Researcher: What is the target, and where does the binder sit?

Modeller: It is chromosomal protein MC1, an archaeal DNA-packaging protein. The site spans strand residues, neighbouring loops and part of a helix. Structures and outcomes here are all computed, not measured.

Researcher: The target sequence is: SNTRNFVLRDEEGNEHGVFTGKQPRQAALKAANRGDGTKSNPDVIRLRERGTKKVHVFKAWKEMVEAPKNRPDWMPEKISKPFVKKEKIEKIE

The starting nanobody, numbered sequentially rather than by an antibody scheme, is: EVQLVESGGGLVQTGDSLRLSCAASGSTSIINSMAWFRQAPGKQRELVARVNKYGNTDYADFAKVRFTISRDTAKQTVYLQMSSLRPEDTAVYYCAVSTILADYWGQGTQVTVSS

Computed backbone of the complex, before any changes:
């Protein structure tokens, strides 16, 4: 399987839950969508791939953006969209 | 996983005050926000108040004056102080928690306000 498993690390290094996905960015976007980060004050998301000592570190936020021009009638003019920016990969001992 | 334990509900008279509490345990370090919802018989569940990890609050219009949400981050406990209670506030009140991973709900606590 090309599905990968990532655990969320908190600020103290404790690990919680499992995200599954093909790439760590997909997991980071799910976390961004659930959080309250802004572009100027983003959340920091730390994801360790299970079976490795590599921790992917992302900045994560949401912005209200214009909905597509041809949106369905039920969709509002602005929607909340998640964004992430890869900061680094840390190795843990 | 997060476990939620609600308390503080009961039967009160119009004009009374009541304080609801909800303690979270488990993966509390990844909590984004804590909230209270309510559901009266035959009605849809509705937000009462929410507070996020930065301390920002959001209230339903009916709650803005009479209800106060607060959070004790050290205890991972959210409170709803309800004052000037009215019969239309009668409902099951649910604690809700949103984490980075998922949403979690309490079993609910009944609040009944008699005339």

What touches what?

Modeller: The binder's CDR1 meets target L8, D10 and H16, and CDR2 faces the acidic D36 and D43. CDR3 rests against target L8, F19 and A31 and hydrogen-bonds to R34.

Researcher: The first trial changes the binder's S to E at position 33 and L to F at 101. Would that likely compromise its hold?

Modeller: Yes, the predicted hold is far weaker. S33 has no steady contact, while L101 in CDR3 lies against target F19. The variant has no reliable placement, so neither change can be singled out.

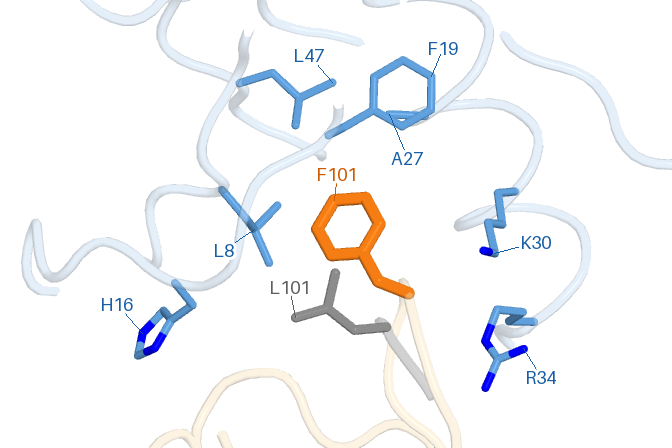
L to F at 101 near target H16, F19 and R34, with the old side chain gray, the new orange and target residues blue. Throughout, dashed lines are the polar contacts of just the one model drawn; some don't hold up in repeat predictions, and the text doesn't count them.

Researcher: Is binding lower or higher after S to R at 98 and T to D at 99?

Modeller: Far lower, as predicted. Binder S98 and the backbone of T99 hydrogen-bond to target R34. Adding charges here leaves no dependable binding mode.

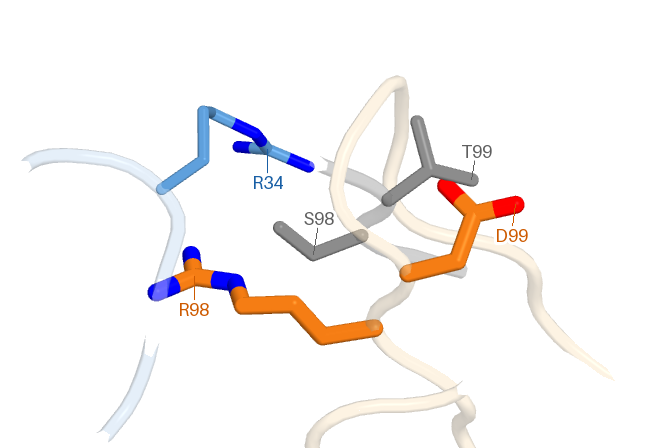
S to R at 98 and T to D at 99, beside target R34.

Researcher: True or false: S to Y at 29, Y to W at 54 and D to N at 103 would boost affinity.

Modeller: False; predicted affinity plunges, and placement becomes uncertain. Binder S29 hydrogen-bonds to target D10 and H16, Y54 to D43, and D103 forms a salt bridge with R34. Added bulk or lost charge could be responsible.

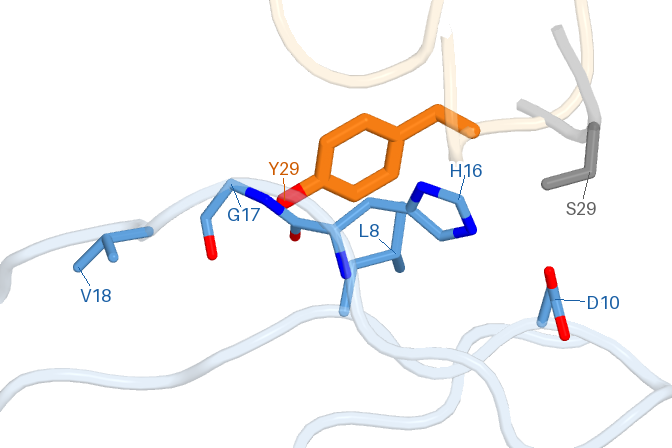
S to Y at 29, overlaid on the parent's pose near target D10 and H16.

Researcher: Would Y to E at 54 with L to W at 101 loosen the hold?

Modeller: Yes, greatly, in a prediction with no settled pose. Binder Y54 lies against target D36 and bonds to D43, acids that might repel glutamate. Tryptophan also needs more room beside target F19.

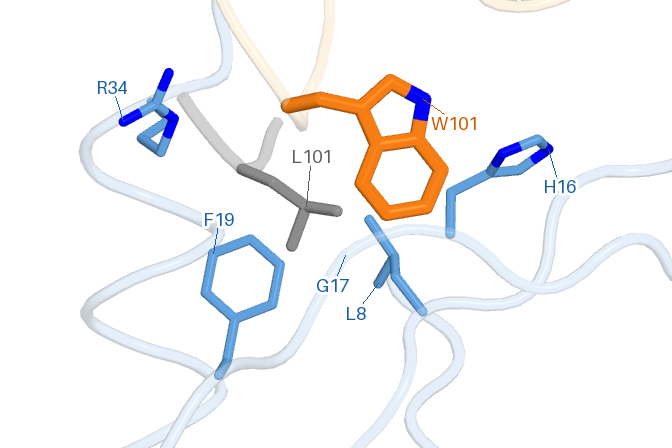
L to W at 101, near target H16 and F19.

Researcher: Lower or higher after D to E at 58 and S to R at 98?

Modeller: Predicted binding is higher, making this the parent. Binder position 58 makes no steady contact either way. R98 trades serine's hydrogen bond for packing against target R34, despite their like charges. That packing may help, but neither change is tested alone.

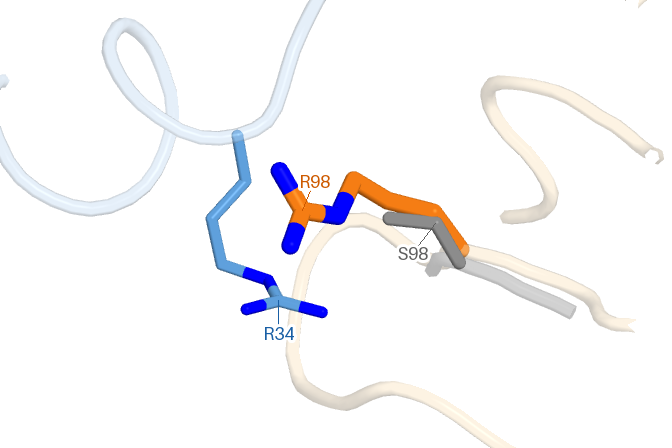
S to R at 98, beside target R34.

Researcher: True or false: T to D at 99 with L to A at 101 would raise affinity.

Modeller: False; modelled affinity drops sharply, with no trustworthy pose. Binder L101 now covers target H16, G17 and F19, which alanine would struggle to reach. D99 appears in both this setback and the second trial, making it suspect.

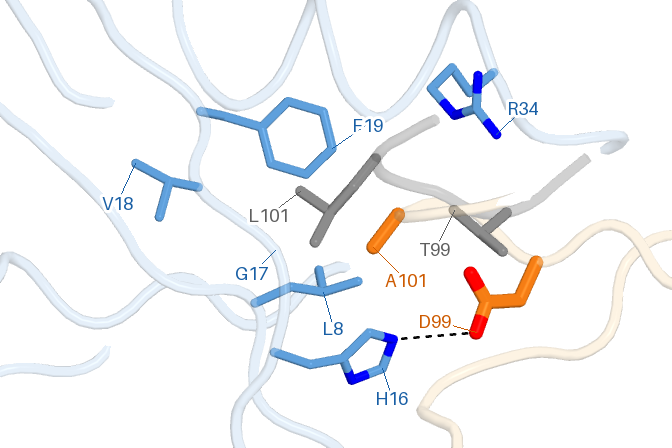
L to A at 101 and T to D at 99, near target F19 and R34.

Researcher: Would R to K at 98 and A to S at 102 compromise the hold?

Modeller: Yes, it likely weakens. Binder K98 still leans on target R34, and S102 keeps the backbone hydrogen bond to it. The contacts don't explain the decline.

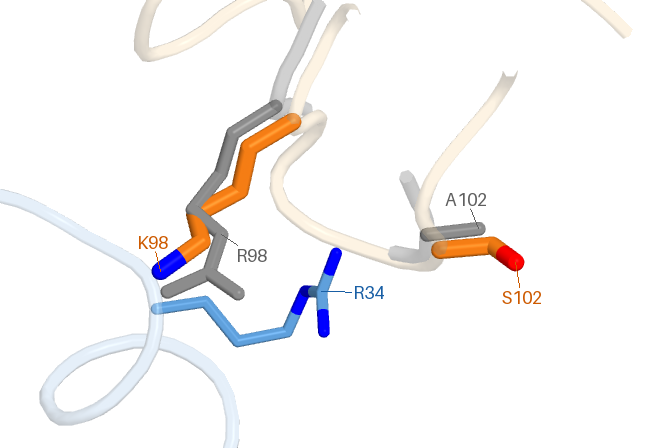
R to K at 98 and A to S at 102, beside target R34.

Researcher: Is binding lower or higher with Y to F at 54 and D to I at 103?

Modeller: Much lower in the prediction, with no clear placement. Phenylalanine lacks the hydroxyl that tyrosine offers target D43, and isoleucine cannot form a salt bridge with R34.

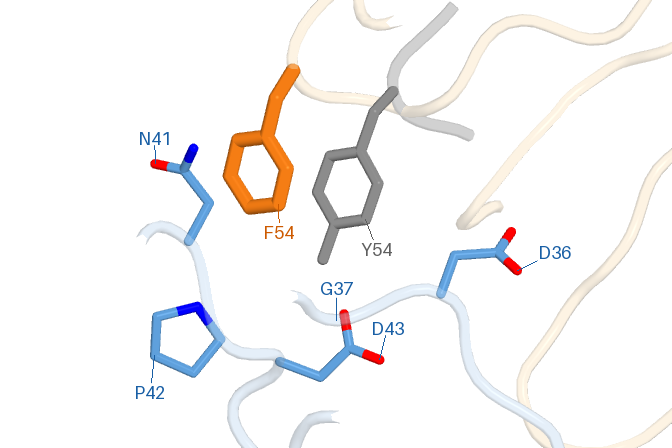
Y to F at 54, near target D36 and D43.

Researcher: True or false: T to V at 99, A to G at 102 and D to V at 103 would improve affinity.

Modeller: False; expected affinity falls steeply, and the pose is unresolved. All three binder positions engage target R34. Valine removes the charge at 103, and glycine may loosen the hydrogen-bonding backbone.

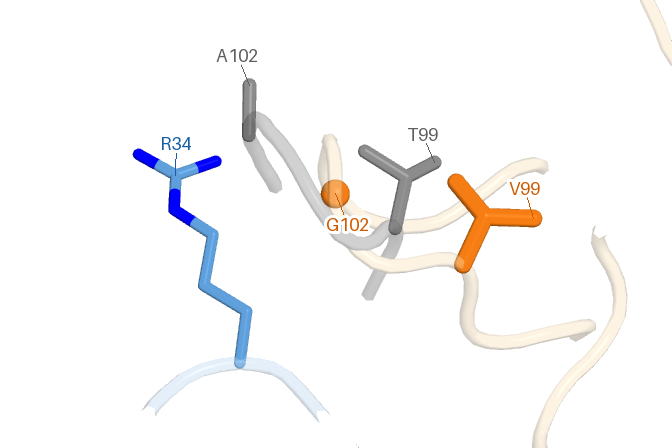
T to V at 99 and A to G at 102, beside target R34.

Researcher: Would I to V at 30 plus D to N at 103 weaken the hold?

Modeller: Likely, and severely; no convincing complex emerges. Valine shortens the binder side chain touching target L8 and H16. Asparagine keeps aspartate's shape without the charge that pairs with R34.

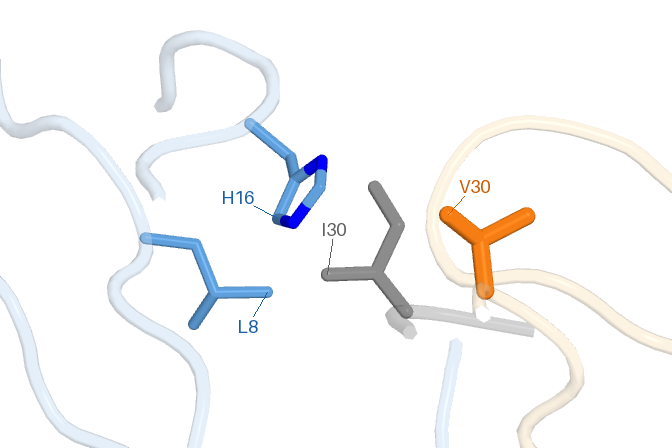
I to V at 30, near target L8 and H16.

Researcher: Lower or higher after L to M at 101 and D to R at 103?

Modeller: Computed binding is far lower, and placement is doubtful. Methionine remains hydrophobic beside target F19, but arginine puts a positive charge where aspartate paired with target R34, plausibly the greater disruption.

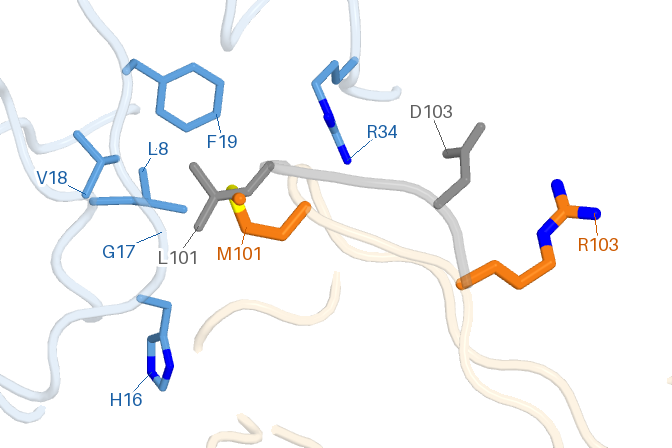
L to M at 101 and D to R at 103, near target F19 and R34.

Researcher: True or false: N to D at 52 with I to N at 100 would boost affinity.

Modeller: False; predicted affinity collapses, with no reliable pose. Binder N52 touches target D36, which could repel another acid. I100 sits against target L8, F19 and A31, a greasy patch poorly suited to asparagine.

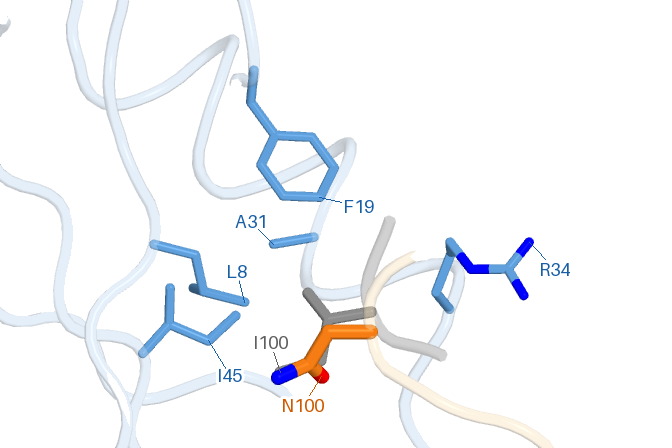
I to N at 100, near target L8, F19 and A31.

Researcher: Would S to D at 29, R to F at 98 and L to G at 101 compromise the hold?

Modeller: Yes, the modelled hold is much weaker. Binder D29 loses serine's hydrogen bonds and only grazes target D10, F98 makes no steady contact, and G101 merely skims leucine's patch. Binder S27 and I30 also let go of target H16, and new contacts around G35, D36 and D43 apparently don't compensate.

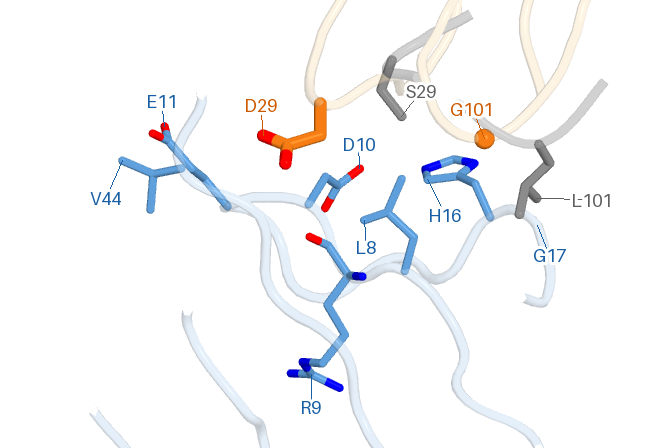
L to G at 101 and S to D at 29, near target L8, D10 and H16.

Researcher: Is binding lower or higher after S to H at 33 and Y to N at 54?

Modeller: Predicted to be far lower, with an uncertain pose. Binder S33 only brushes target D36, and histidine adds bulk there. Asparagine at 54 may be too short to reach target D43.

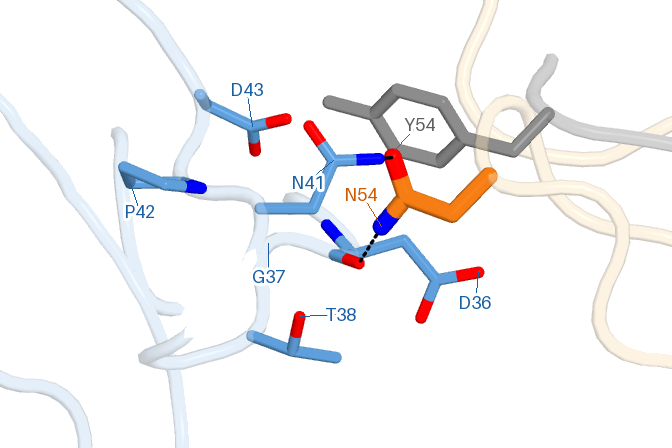
Y to N at 54, near target D36 and D43.

Researcher: True or false: N to Y at 32 and L to V at 101 would increase affinity.

Modeller: False; computed affinity drops greatly. Binder Y32 lies against target R34, G35 and D43 but loses asparagine's hydrogen bond to the R34 backbone. V101 keeps H16 and F19 but not G17. Binder S27, I30 and R98 lose contacts too, suggesting a wider shift.

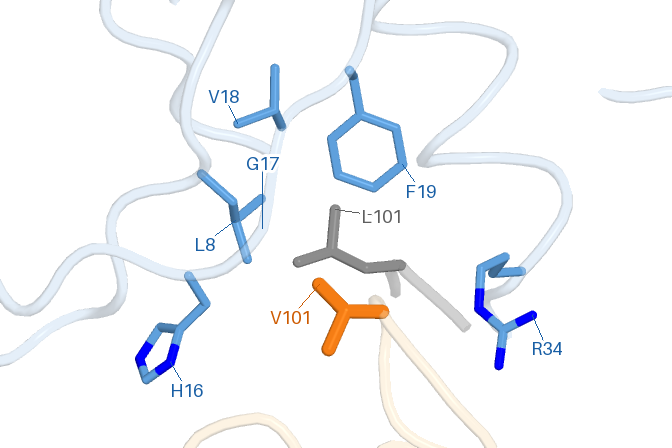
L to V at 101, near target H16, G17 and F19.

Researcher: Would I to Y at 100 with L to M at 101 loosen the hold?

Modeller: Unlikely; it would probably tighten, and this becomes the parent. Binder Y100 keeps its backbone bond to target R34, trades F19 contact for G35 and I45, and hydrogen-bonds to D43. M101 extends leucine's coverage to L8 and V18. Both seem to fill the site better, though their shares are unknown.

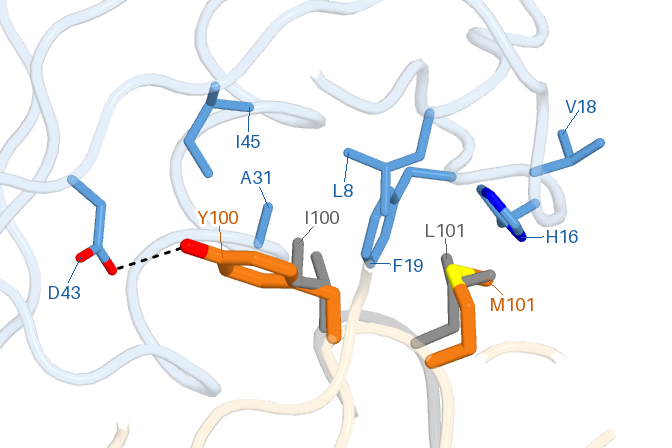
I to Y at 100 and L to M at 101, near target L8, V18, D43 and I45.

Researcher: Lower or higher after S to E at 27, S to E at 33 and M to F at 101?

Modeller: Higher in the prediction, so all three carry forward. Binder E27 hydrogen-bonds to target H16, which serine only grazed. E33 still just brushes D36, and F101 covers the same residues as methionine. Binder K53 gains a backbone bond to target D36 and R98 bonds to the R34 backbone, though I30 leaves L8. E33 and F101 fared badly in the first trial, so their effect seems to depend on the surrounding residues.

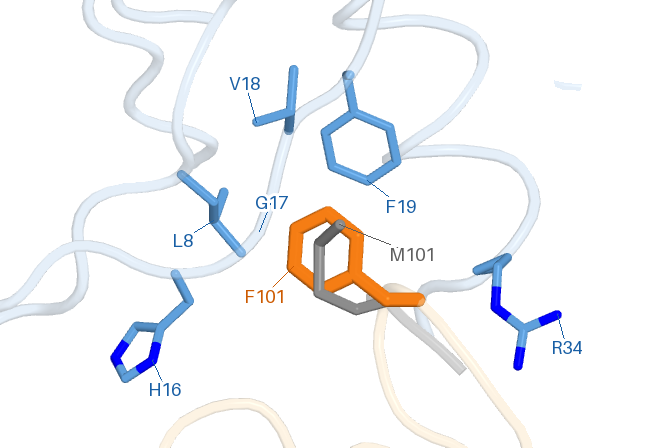
M to F at 101, near target L8, H16, V18 and F19.

Researcher: True or false: N to I at 32, Y to E at 54 and F to R at 101 would boost affinity.

Modeller: False; expected affinity plummets, with no credible placement. Binder I32 cannot make asparagine's bond to target R34, E54 would face acids, and R101 brings charge to a largely hydrophobic patch.

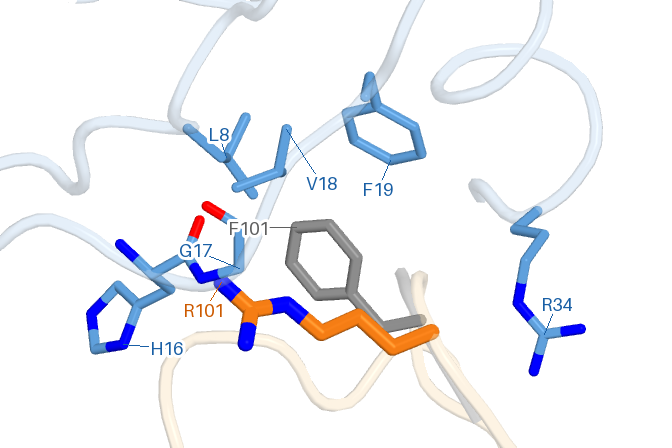
F to R at 101, overlaid on the parent's pose near target L8, V18 and F19.

Researcher: Which design is best overall?

Modeller: The one carrying E27, E33, E58, R98, Y100 and F101. It has a confident modelled interface and is predicted to bind far better than the start: EVQLVESGGGLVQTGDSLRLSCAASGETSIINEMAWFRQAPGKQRELVARVNKYGNTEYADFAKVRFTISRDTAKQTVYLQMSSLRPEDTAVYYCAVRTYFADYWGQGTQVTVSS

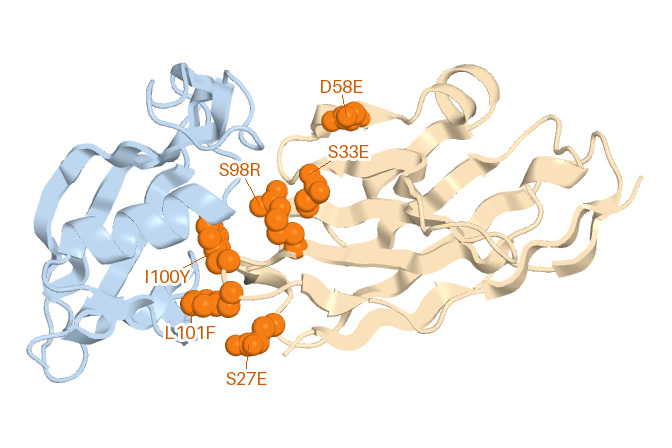
The final complex, with the target pale blue, the binder pale orange and changed side chains as orange spheres.

Researcher: What does this target want from a binder?

Modeller: The predictions favor large hydrophobic side chains at binder positions 100 and 101, covering target L8, V18, F19, A31 and I45, with tyrosine at 100 also bonding to D43. They favor surrounding target R34 with binder D103, R98, N32 and the backbone of 99, 100 and 102. Binder K53 and Y54 suit the acidic D36 and D43, while E27 and S29 supply hydrogen bonds to H16.

They disfavor variants that lose D103 or Y54, put acids at 29, 52 or 99, make 100 small and polar, or make 101 small or charged. Because changes always come in groups, each single-position preference remains an inference.